# Changing a minibinder against an Acinetobacter glutathione S-transferase family protein

The target was a glutathione S-transferase family protein from Acinetobacter.

Target sequence: QKQQFKPTKPQDLQQYIYWMHYAEGSLMPLLVMTLVMNNVNKHVPWLIQPVAKKITEGVKANFVRPRMKDHISFLENYLAEHEYFAGDFSFADIQMSFPLEALQSRLQGKYPNIQAFLHRIQQRPAFQKAKQKGMGSNERNCADI

Starting binder sequence: NKIKKIIKLLKILILMIKRYKKSEKLFKEIRKIDKKKKNPEEKLEIILKKTKDKSKTTKSLRKEFKKFLRELIKD

Computed backbone of the complex, before any changes:
């Protein structure tokens, strides 16, 4: 891994580990659940699509969206006081950027600190390299979520 | 064919619910520790212990997620 993007101070390293797991454990699963629900609707026969749509919309409305709203509000407040997630720019910011970019179209200008964070990291060469090599077109793949 | 895809989607859903609930438990415990502990090195030791083997799981999950996304885009 990139050692220059992993903090060494105990406080920053604690935050680094926190946000690395937060991205993969608290945000990404909710996004994948949404994607799964949308793809169920794509693959059911047209005759039962209205029933499938009610079920999948129920899961999204009652499980996914309330939890995502709580997470987004928490992150917006955190980024009001922090330029990056774990002190200086680190791989934790790259990890958090994946779910946040996937949500960006749904934020619609309501969460300026998250938007500003994404703009800040998108200017960095290290982020551009990680995006180019790590996942291909993350924005396009997640835009359908 | 379509039945196979729906079964794969349900397996992924179950995995994601499991992962999310595990994460909820972890962060609930971390927040309790943050309220009670003042020492950053002590907090670091605790979070490392609780997350010790999850970095390997995270890499595996990321690979499966990319594979899943590729299959879904390939209509």
């Amino acid at each position: 891994q990139k050692q220059q993007f992993k903090p060494t101070k105990p406080q920053d390293l604690q935050q680094y580990i926190y946000w690395m797991h937060y991205a993969e454990g608290s945000l990404m699963p909710l996004l994948v659940m949404t994607l799964v629900m949308n793809n169920v609707n794509k693959h059911v026969p047209w005759l039962i699509q209205p029933v499938a749509k009610k079920i999948t919309e129920g899961v999204k409305a009652n499980f996914v969206r309330p939890r995502m709203k709580d997470h987004i509000s928490f992150l917006e407040n955190y980024l009001a006081e922090h330029e990056y997630f774990a002190g200086d720019f680190s791989f934790a910011d790259i990890q958090m950027s994946f779910p946040l970019e996937a949500l960006q179209s749904r934020l619609q200008g309501k969460y300026p600190n998250i938007q500003a964070f994404l703009h800040r990291i998108q200017q960095r060469p290290a982020f551009q390299k990680a995006k180019q090599k790590g996942m291909g077109s993350n924005e396009r793949n997640c835009a359908d979520i | 064919n379509k039945i196979k895809k729906i079964i794969k989607l349900l397996k992924i859903l179950i995995l994601m619910i499991k992962r999310y609930k595990k994460s909820e438990k972890l962060f609930k415990e971390i927040r309790k520790i943050d309220k009670k502990k003042k020492n950053p090195e002590e907090k670091l030791e605790i979070i490392l212990k609780k997350t010790k083997d999850k970095s390997k799981t995270t890499k595996s999950l990321r690979k499966e997620f990319k594979k899943f996304l590729r299959e879904l885009i390939k209509d």

All structures and outcomes described here were computed, and none has been tested by experiment.

## 1. Candidate L72K

L72, in the binder's second helix, lay against target N39. After L72K, the binder was predicted to hold on to the target about as tightly as the starting design, which remained the running best. Lysine still touched N39 but brought its positive charge near target K42. Its long hydrocarbon stem probably stood in for leucine.

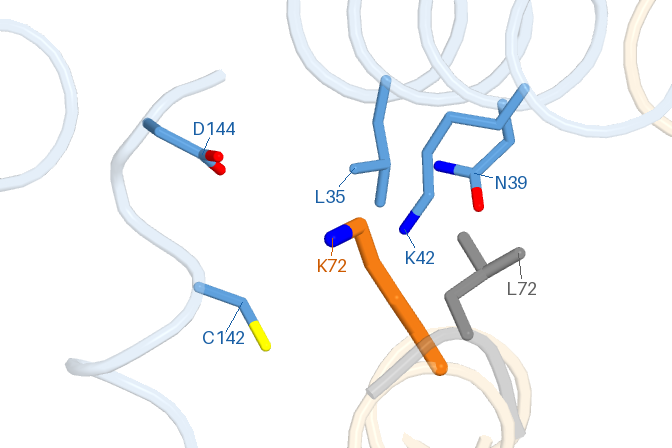
L72K is shown near target N39 and K42, with the old side chain gray, the new one orange and target residues blue. The close-ups each come from a single predicted structure, whose polar contacts are dashed; only those that persist from model to model count as bonds in the text.

## 2. Candidate R19E/F27N/R62I

In the binder's first helix, R19 touched target P29, and F27 met target Y18, H21 and Y22. In its second, R62 formed a salt bridge with target E24, hydrogen-bonded to Q95 and touched F98. With R19E/F27N/R62I, the modelled interaction was essentially undisturbed, and the changes were not kept.

E19 had no steady partner, I62 made only faint contacts, and N27 hydrogen-bonded to target S26. The binder shifted and formed a salt bridge from its own E24 to target R67, so new polar contacts may have offset the losses.

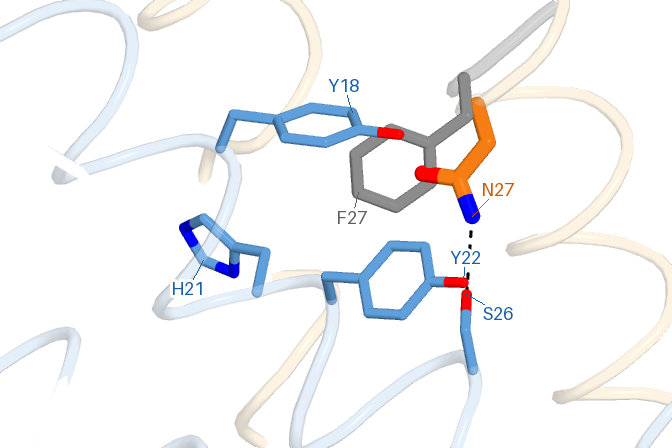
F27N is shown with target Y18, H21, Y22 and S26.

## 3. Candidate L9N/L13I/S23G

Along the first helix, binder L9 touched target V36, N39 and V40, binder L13 touched target M33 and M37, and binder S23 hydrogen-bonded to the target's G25 backbone and S26. In the L9N/L13I/S23G variant, predicted recognition of the target was far poorer than in the running best.

N9 placed a polar amide against the valines, I13 left the methionines for V36, and G23 lost the hydrogen bonds. Glycine also tends to destabilize helices. Any of these could have contributed.

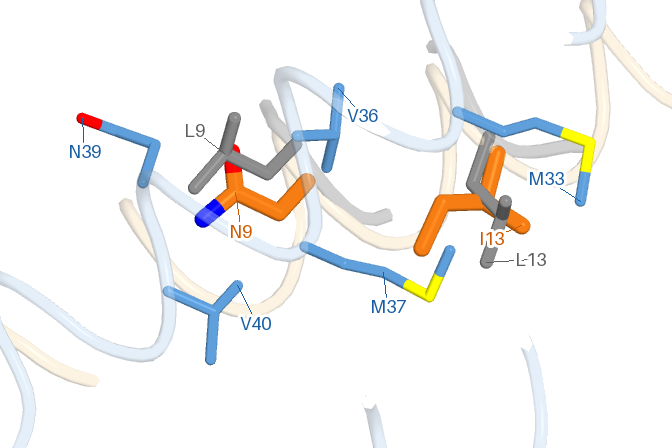
L9N and L13I are shown with target M33, V36, M37, N39 and V40.

## 4. Candidate K66F

Binder K66, in the second helix, had no steady contact with the target. After K66F, the binder was predicted to hold on more tightly, and this candidate became the running best. The new ring rested against target F98. This single change probably helped by replacing a flexible, charged side chain with one able to bury nonpolar surface.

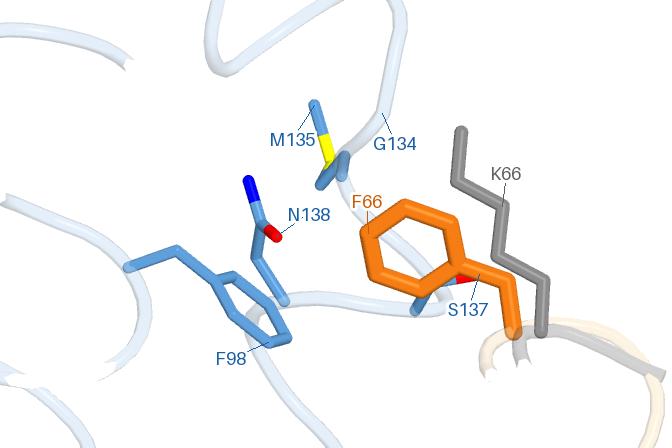
K66F is shown with target F98, M135 and N138.

## 5. Candidate K54S/S55D/R62H

Binder K54 and S55 only grazed target H21, while binder R62 paired with target E24 and Q95. Due to K54S/S55D/R62H, the modelled interaction was undermined, and the running best stood.

S54 still grazed H21, and D55 hydrogen-bonded to it. H62 scarcely reached E24, and binder I47 lost target I17 and Y18. Losing the salt bridge while adding a negative charge may have been costly, but the effects could not be separated.

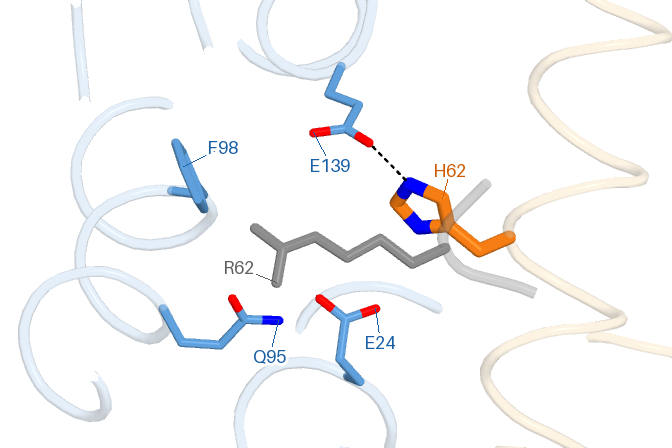
R62H is shown with target E24, Q95, F98 and E139.

## 6. Candidate Y20T/E41I/I47S

Binder Y20 lay among target S26, L30, F63 and R67 and hydrogen-bonded to H71. On the second helix, binder E41 touched target P10, and binder I47 touched target Q14, I17 and Y18. In the Y20T/E41I/I47S variant, predicted recognition was far poorer than in the running best.

The complex could not be modelled with confidence, so new contacts were unknown. Shrinking both Y20 and I47 plausibly removed support from both helices.

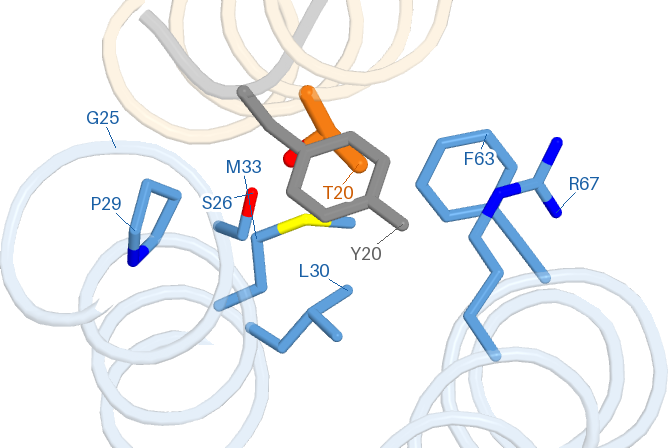
Y20T is shown with target S26, L30, F63 and R67.

## 7. Candidate T51A/R62H/F65V

On the second helix, binder T51 touched target H21, binder R62 paired with target E24 and Q95, and binder F65 touched target V32. After T51A/R62H/F65V, the binder was predicted to hold on more tightly, making this the running best.

The binder settled differently. H62 hydrogen-bonded to E24 and lay against target M28, P29 and V32, while V65 kept V32 and A51 only brushed H21. Smaller side chains may have allowed a closer fit. R62H had also appeared in candidate 5, so its value apparently depended on the accompanying changes.

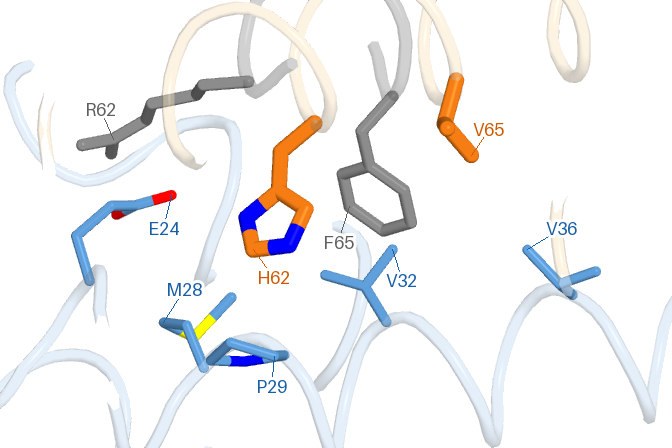
R62H and F65V are shown with target E24, M28, P29 and V32, with the old binder laid onto the new pose.

## 8. Candidate L9F/H62P/V65A

Binder L9 touched target V36, N39 and V40, binder H62 met target E24, M28, P29 and V32, and binder V65 touched target V32. Due to L9F/H62P/V65A, the modelled interaction was severely undermined, and the candidate was dropped.

In a shifted pose, F9 reached target M37 and T56, but P62 had no steady contact and A65 made only faint ones. Proline lacks the backbone NH needed for helical hydrogen bonding and may also have distorted the second helix.

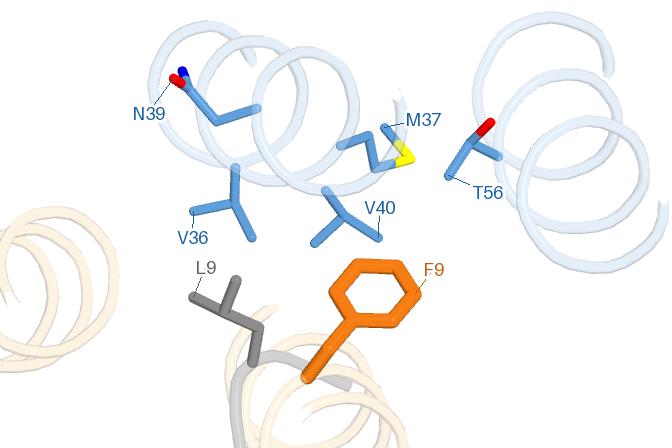
L9F is shown with target V36, M37, V40 and T56.

## 9. Candidate L10M/L44N/K63R

Binder L10 touched target V40, binder L44 touched target Q14, and binder K63 had no steady partner. In the L10M/L44N/K63R variant, predicted recognition was about equal to that of the running best, which was retained.

M10 kept V40, N44 grazed Q14, and R63 remained unengaged. Two changes conserved their chemistry, and L44 apparently contributed little in this pose.

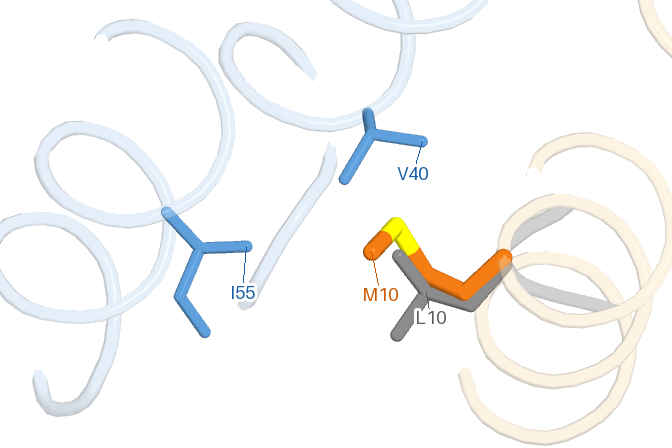
L10M is shown with target V40 and I55.

## 10. Candidate I3L/L69M/L72Y

Binder I3 had no steady partner. Near the binder's other end, L69 touched target L35 and N39, and L72 touched target H43. After I3L/L69M/L72Y, the binder was predicted to hold on far more loosely than the running best.

L3 stayed unengaged, M69 exchanged N39 for target N141, and Y72 kept H43. The binder moved, and its Y20 lost a hydrogen bond to the target's S26 backbone. The longer side chains may have displaced it.

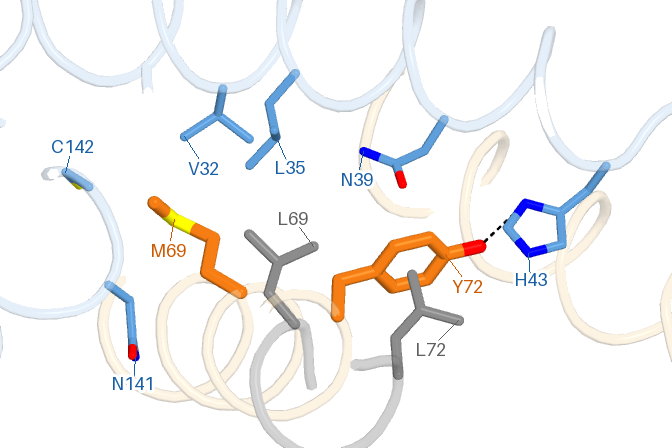
L69M and L72Y are shown with target L35, N39, H43 and N141, with the old binder laid onto the new pose.

## 11. Candidate T58S

Binder T58, in the second helix, only brushed target E24 and P29. Due to T58S, the modelled interaction was severely undermined, and threonine was retained.

S58 still brushed E24, while binder Y20 and F27 lost a hydrogen bond and a contact, respectively, at target S26. Threonine's methyl group may have helped position the helices, but the local contacts did not explain so large an effect.

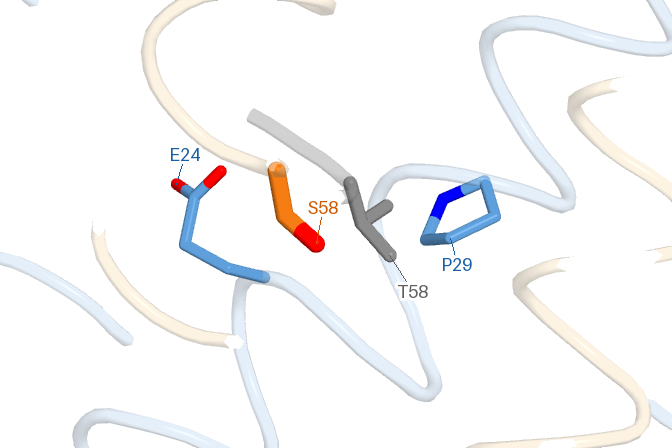
T58S is shown with target E24 and P29.

## 12. Candidate L13Q/F27L/T58A

Binder L13 touched target M33 and M37, binder F27 covered target H21, Y22, G25 and S26, and binder T58 brushed target E24 and P29. In the L13Q/F27L/T58A variant, predicted recognition was poorer than in the running best.

The pose shifted, with Q13 still against the methionines, L27 against target Y18 and Y22, and A58 unengaged. A polar amide probably suited the methionines poorly, although removing T58 may also have mattered.

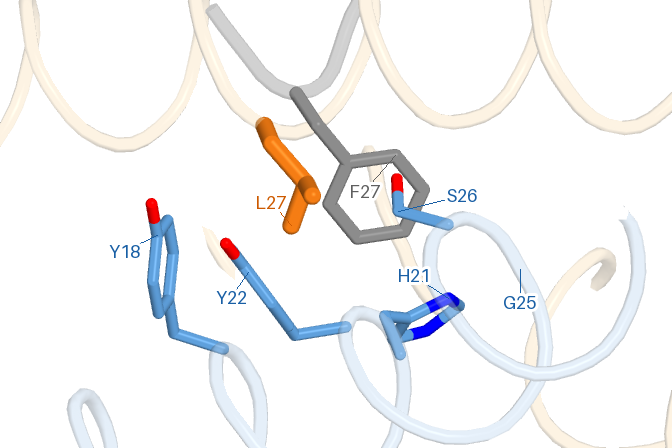
F27L is shown with target Y18, H21, Y22, G25 and S26.

## 13. Candidate L10E/K59S/L69V

Binder L10 touched target V40, binder K59 touched target E24, and binder L69 touched target L35 and N39. After L10E/K59S/L69V, the binder was predicted to hold on far more loosely than the running best.

No reliable placement emerged. Possible causes included putting a charge beside V40, removing a positive side chain near E24, and shortening the reach toward L35.

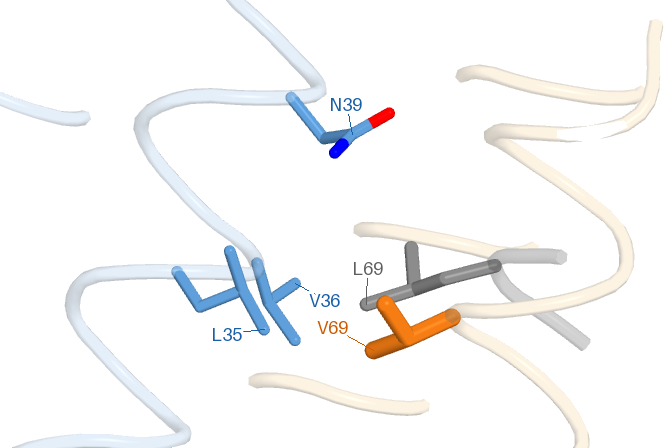
L69V is shown with target L35, V36 and N39.

## 14. Candidate Y20T/I30M/K52R

Binder Y20 hydrogen-bonded to the target's S26 backbone and H71 and lay among P29, L30, M33, F63 and R67. Binder I30 touched target Y18, and binder K52 touched target H21. Due to Y20T/I30M/K52R, the modelled interaction was undermined, and the running best stood.

M30 and R52 kept their partners, but T20 retained only F63. Together with candidate 6, this suggested a need for tyrosine's ring and reach, although Y20T was never tested alone.

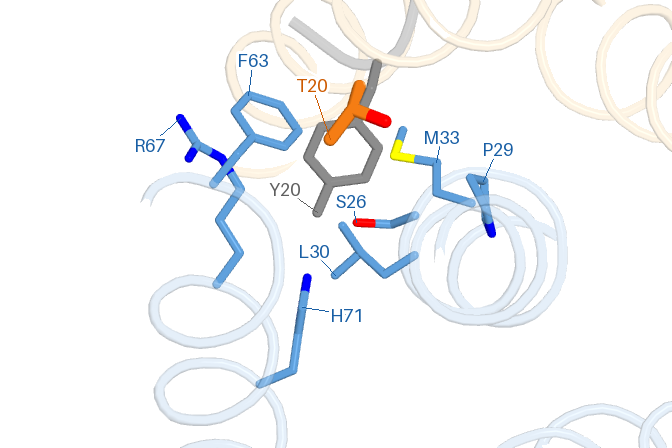
Y20T is shown with target S26, L30, M33, F63, R67 and H71.

## 15. Candidate L9Y/L44H/F66S

Binder L9 touched target V36, N39 and V40, binder L44 touched target Q14, and binder F66 now rested on target L35 and C142. In the L9Y/L44H/F66S variant, predicted recognition was far poorer than in the running best.

The binder shifted. Y9 kept the same partners, H44 moved to target L13, and S66 made no steady contact. Given candidate 4, losing the ring at position 66 was a likely contributor.

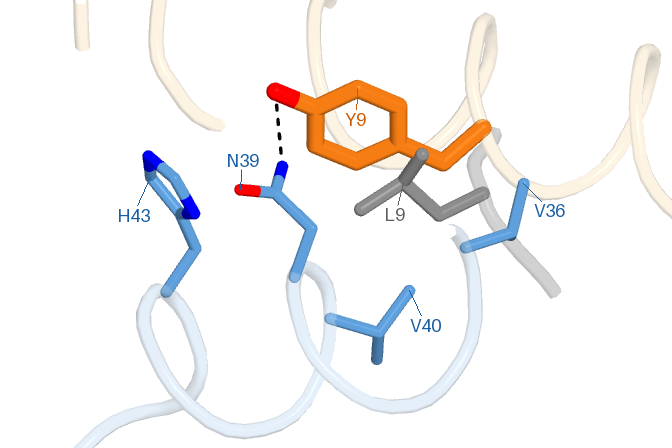
L9Y is shown with target V36, N39, V40 and H43.

## 16. Candidate S55D

Binder S55 lay against target H21 and hydrogen-bonded to it. After S55D, the binder was predicted to hold on far more loosely than the running best.

D55 kept both interactions, but binder F27 lost target G25 and S26. Aspartate may have been repelled by nearby target E24 or been costly to strip of water. The same change might also have contributed to candidate 5's result.

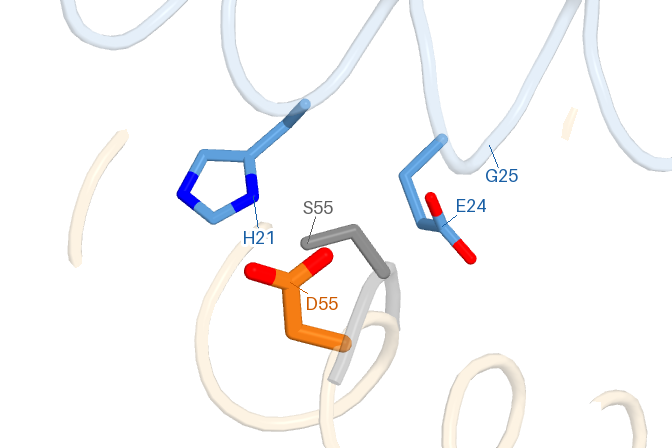
S55D is shown with target H21, E24 and G25.

## 17. Candidate F27L/K54S/L69I

Binder F27 covered target H21, Y22, G25 and S26, binder K54 had no steady partner, and binder L69 touched target L35 and N39. Due to F27L/K54S/L69I, the modelled interaction was reinforced, and this became the running best.

In a shifted pose, L27 met target Y18, H21 and Y22, S54 grazed H21, and I69 added target V36. Binder K2 and I6 reached target I48. Better overall nonpolar packing was a plausible cause. No single change could be credited, and F27L and K54S had each appeared in a candidate that fared worse.

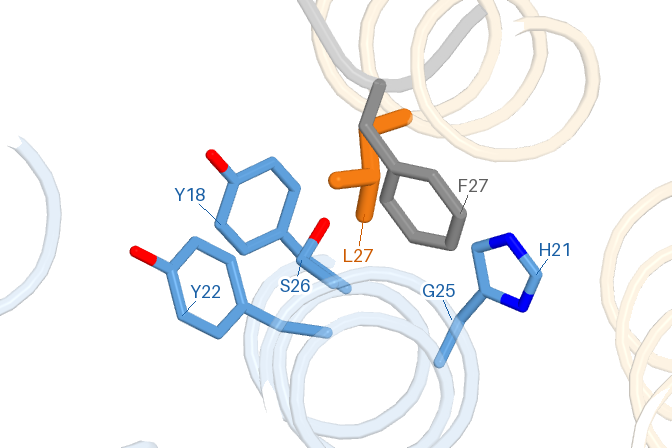
F27L is shown with target Y18, H21, Y22, G25 and S26.

## 18. Candidate L10N/L13K/L72A

Binder L10 now touched target I55, binder L13 touched target M37, and binder L72 touched target N39 and V40. In the L10N/L13K/L72A variant, predicted recognition was far poorer than in the running best, which was retained.

N10 only grazed I55, K13 moved to target V59, and A72 had no steady contact. Placing polar and charged groups against a nonpolar surface probably hurt, as may the shortening at position 72.

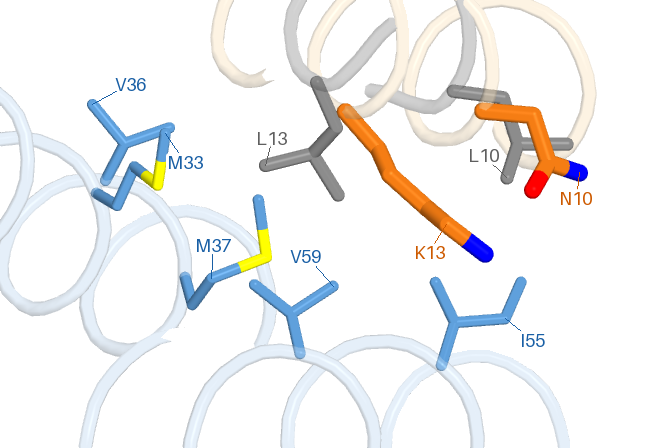
L13K and L10N are shown with target M33, M37, I55 and V59.

## The final design

Candidate 17 was the best overall, carrying F27L/T51A/K54S/R62H/F65V/K66F/L69I. It was predicted to bind far better than the starting design, with a confidently modelled interface.

Final binder sequence: NKIKKIIKLLKILILMIKRYKKSEKLLKEIRKIDKKKKNPEEKLEIILKKAKDSSKTTKSLHKEVFKFIRELIKD

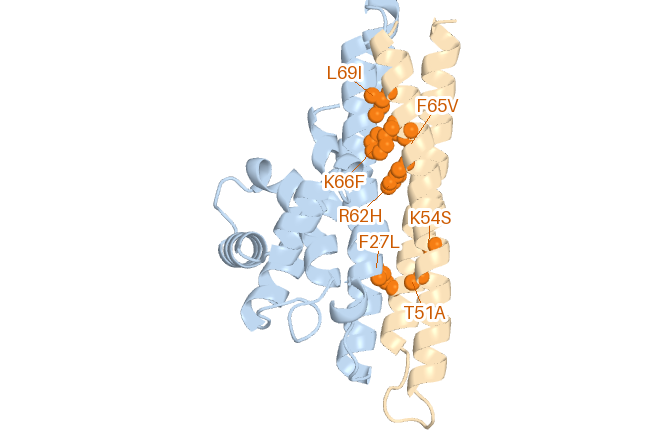
The whole final complex is shown with the target pale blue, the binder pale orange and the side chains that differ from the start as orange spheres.

## What the predictions favored

On the binder's first helix, the predictions favored aliphatic side chains at positions 9, 10 and 13, facing target V36, M37, V40 and I55. They favored tyrosine at 20, lying against target L30, F63 and R67 and hydrogen-bonding to H71. Leucine at 27 suited target Y18, H21 and Y22 in the final combination.

On the second helix, they favored phenylalanine at 66, the only improvement isolated by a single change, which finally rested on target L35, N138 and C142. In combination, histidine at 62, valine at 65 and isoleucine at 69 fitted the largely nonpolar target surface from M28 to N39. Serine at 55 and threonine at 58 were worth keeping despite their modest contacts.

The clearest changes to avoid were S55D and T58S. Evidence from combined changes also argued against polar or charged residues at 9, 10 and 13, aromatic rings at 9, proline at 62, and small replacements for Y20 or F66.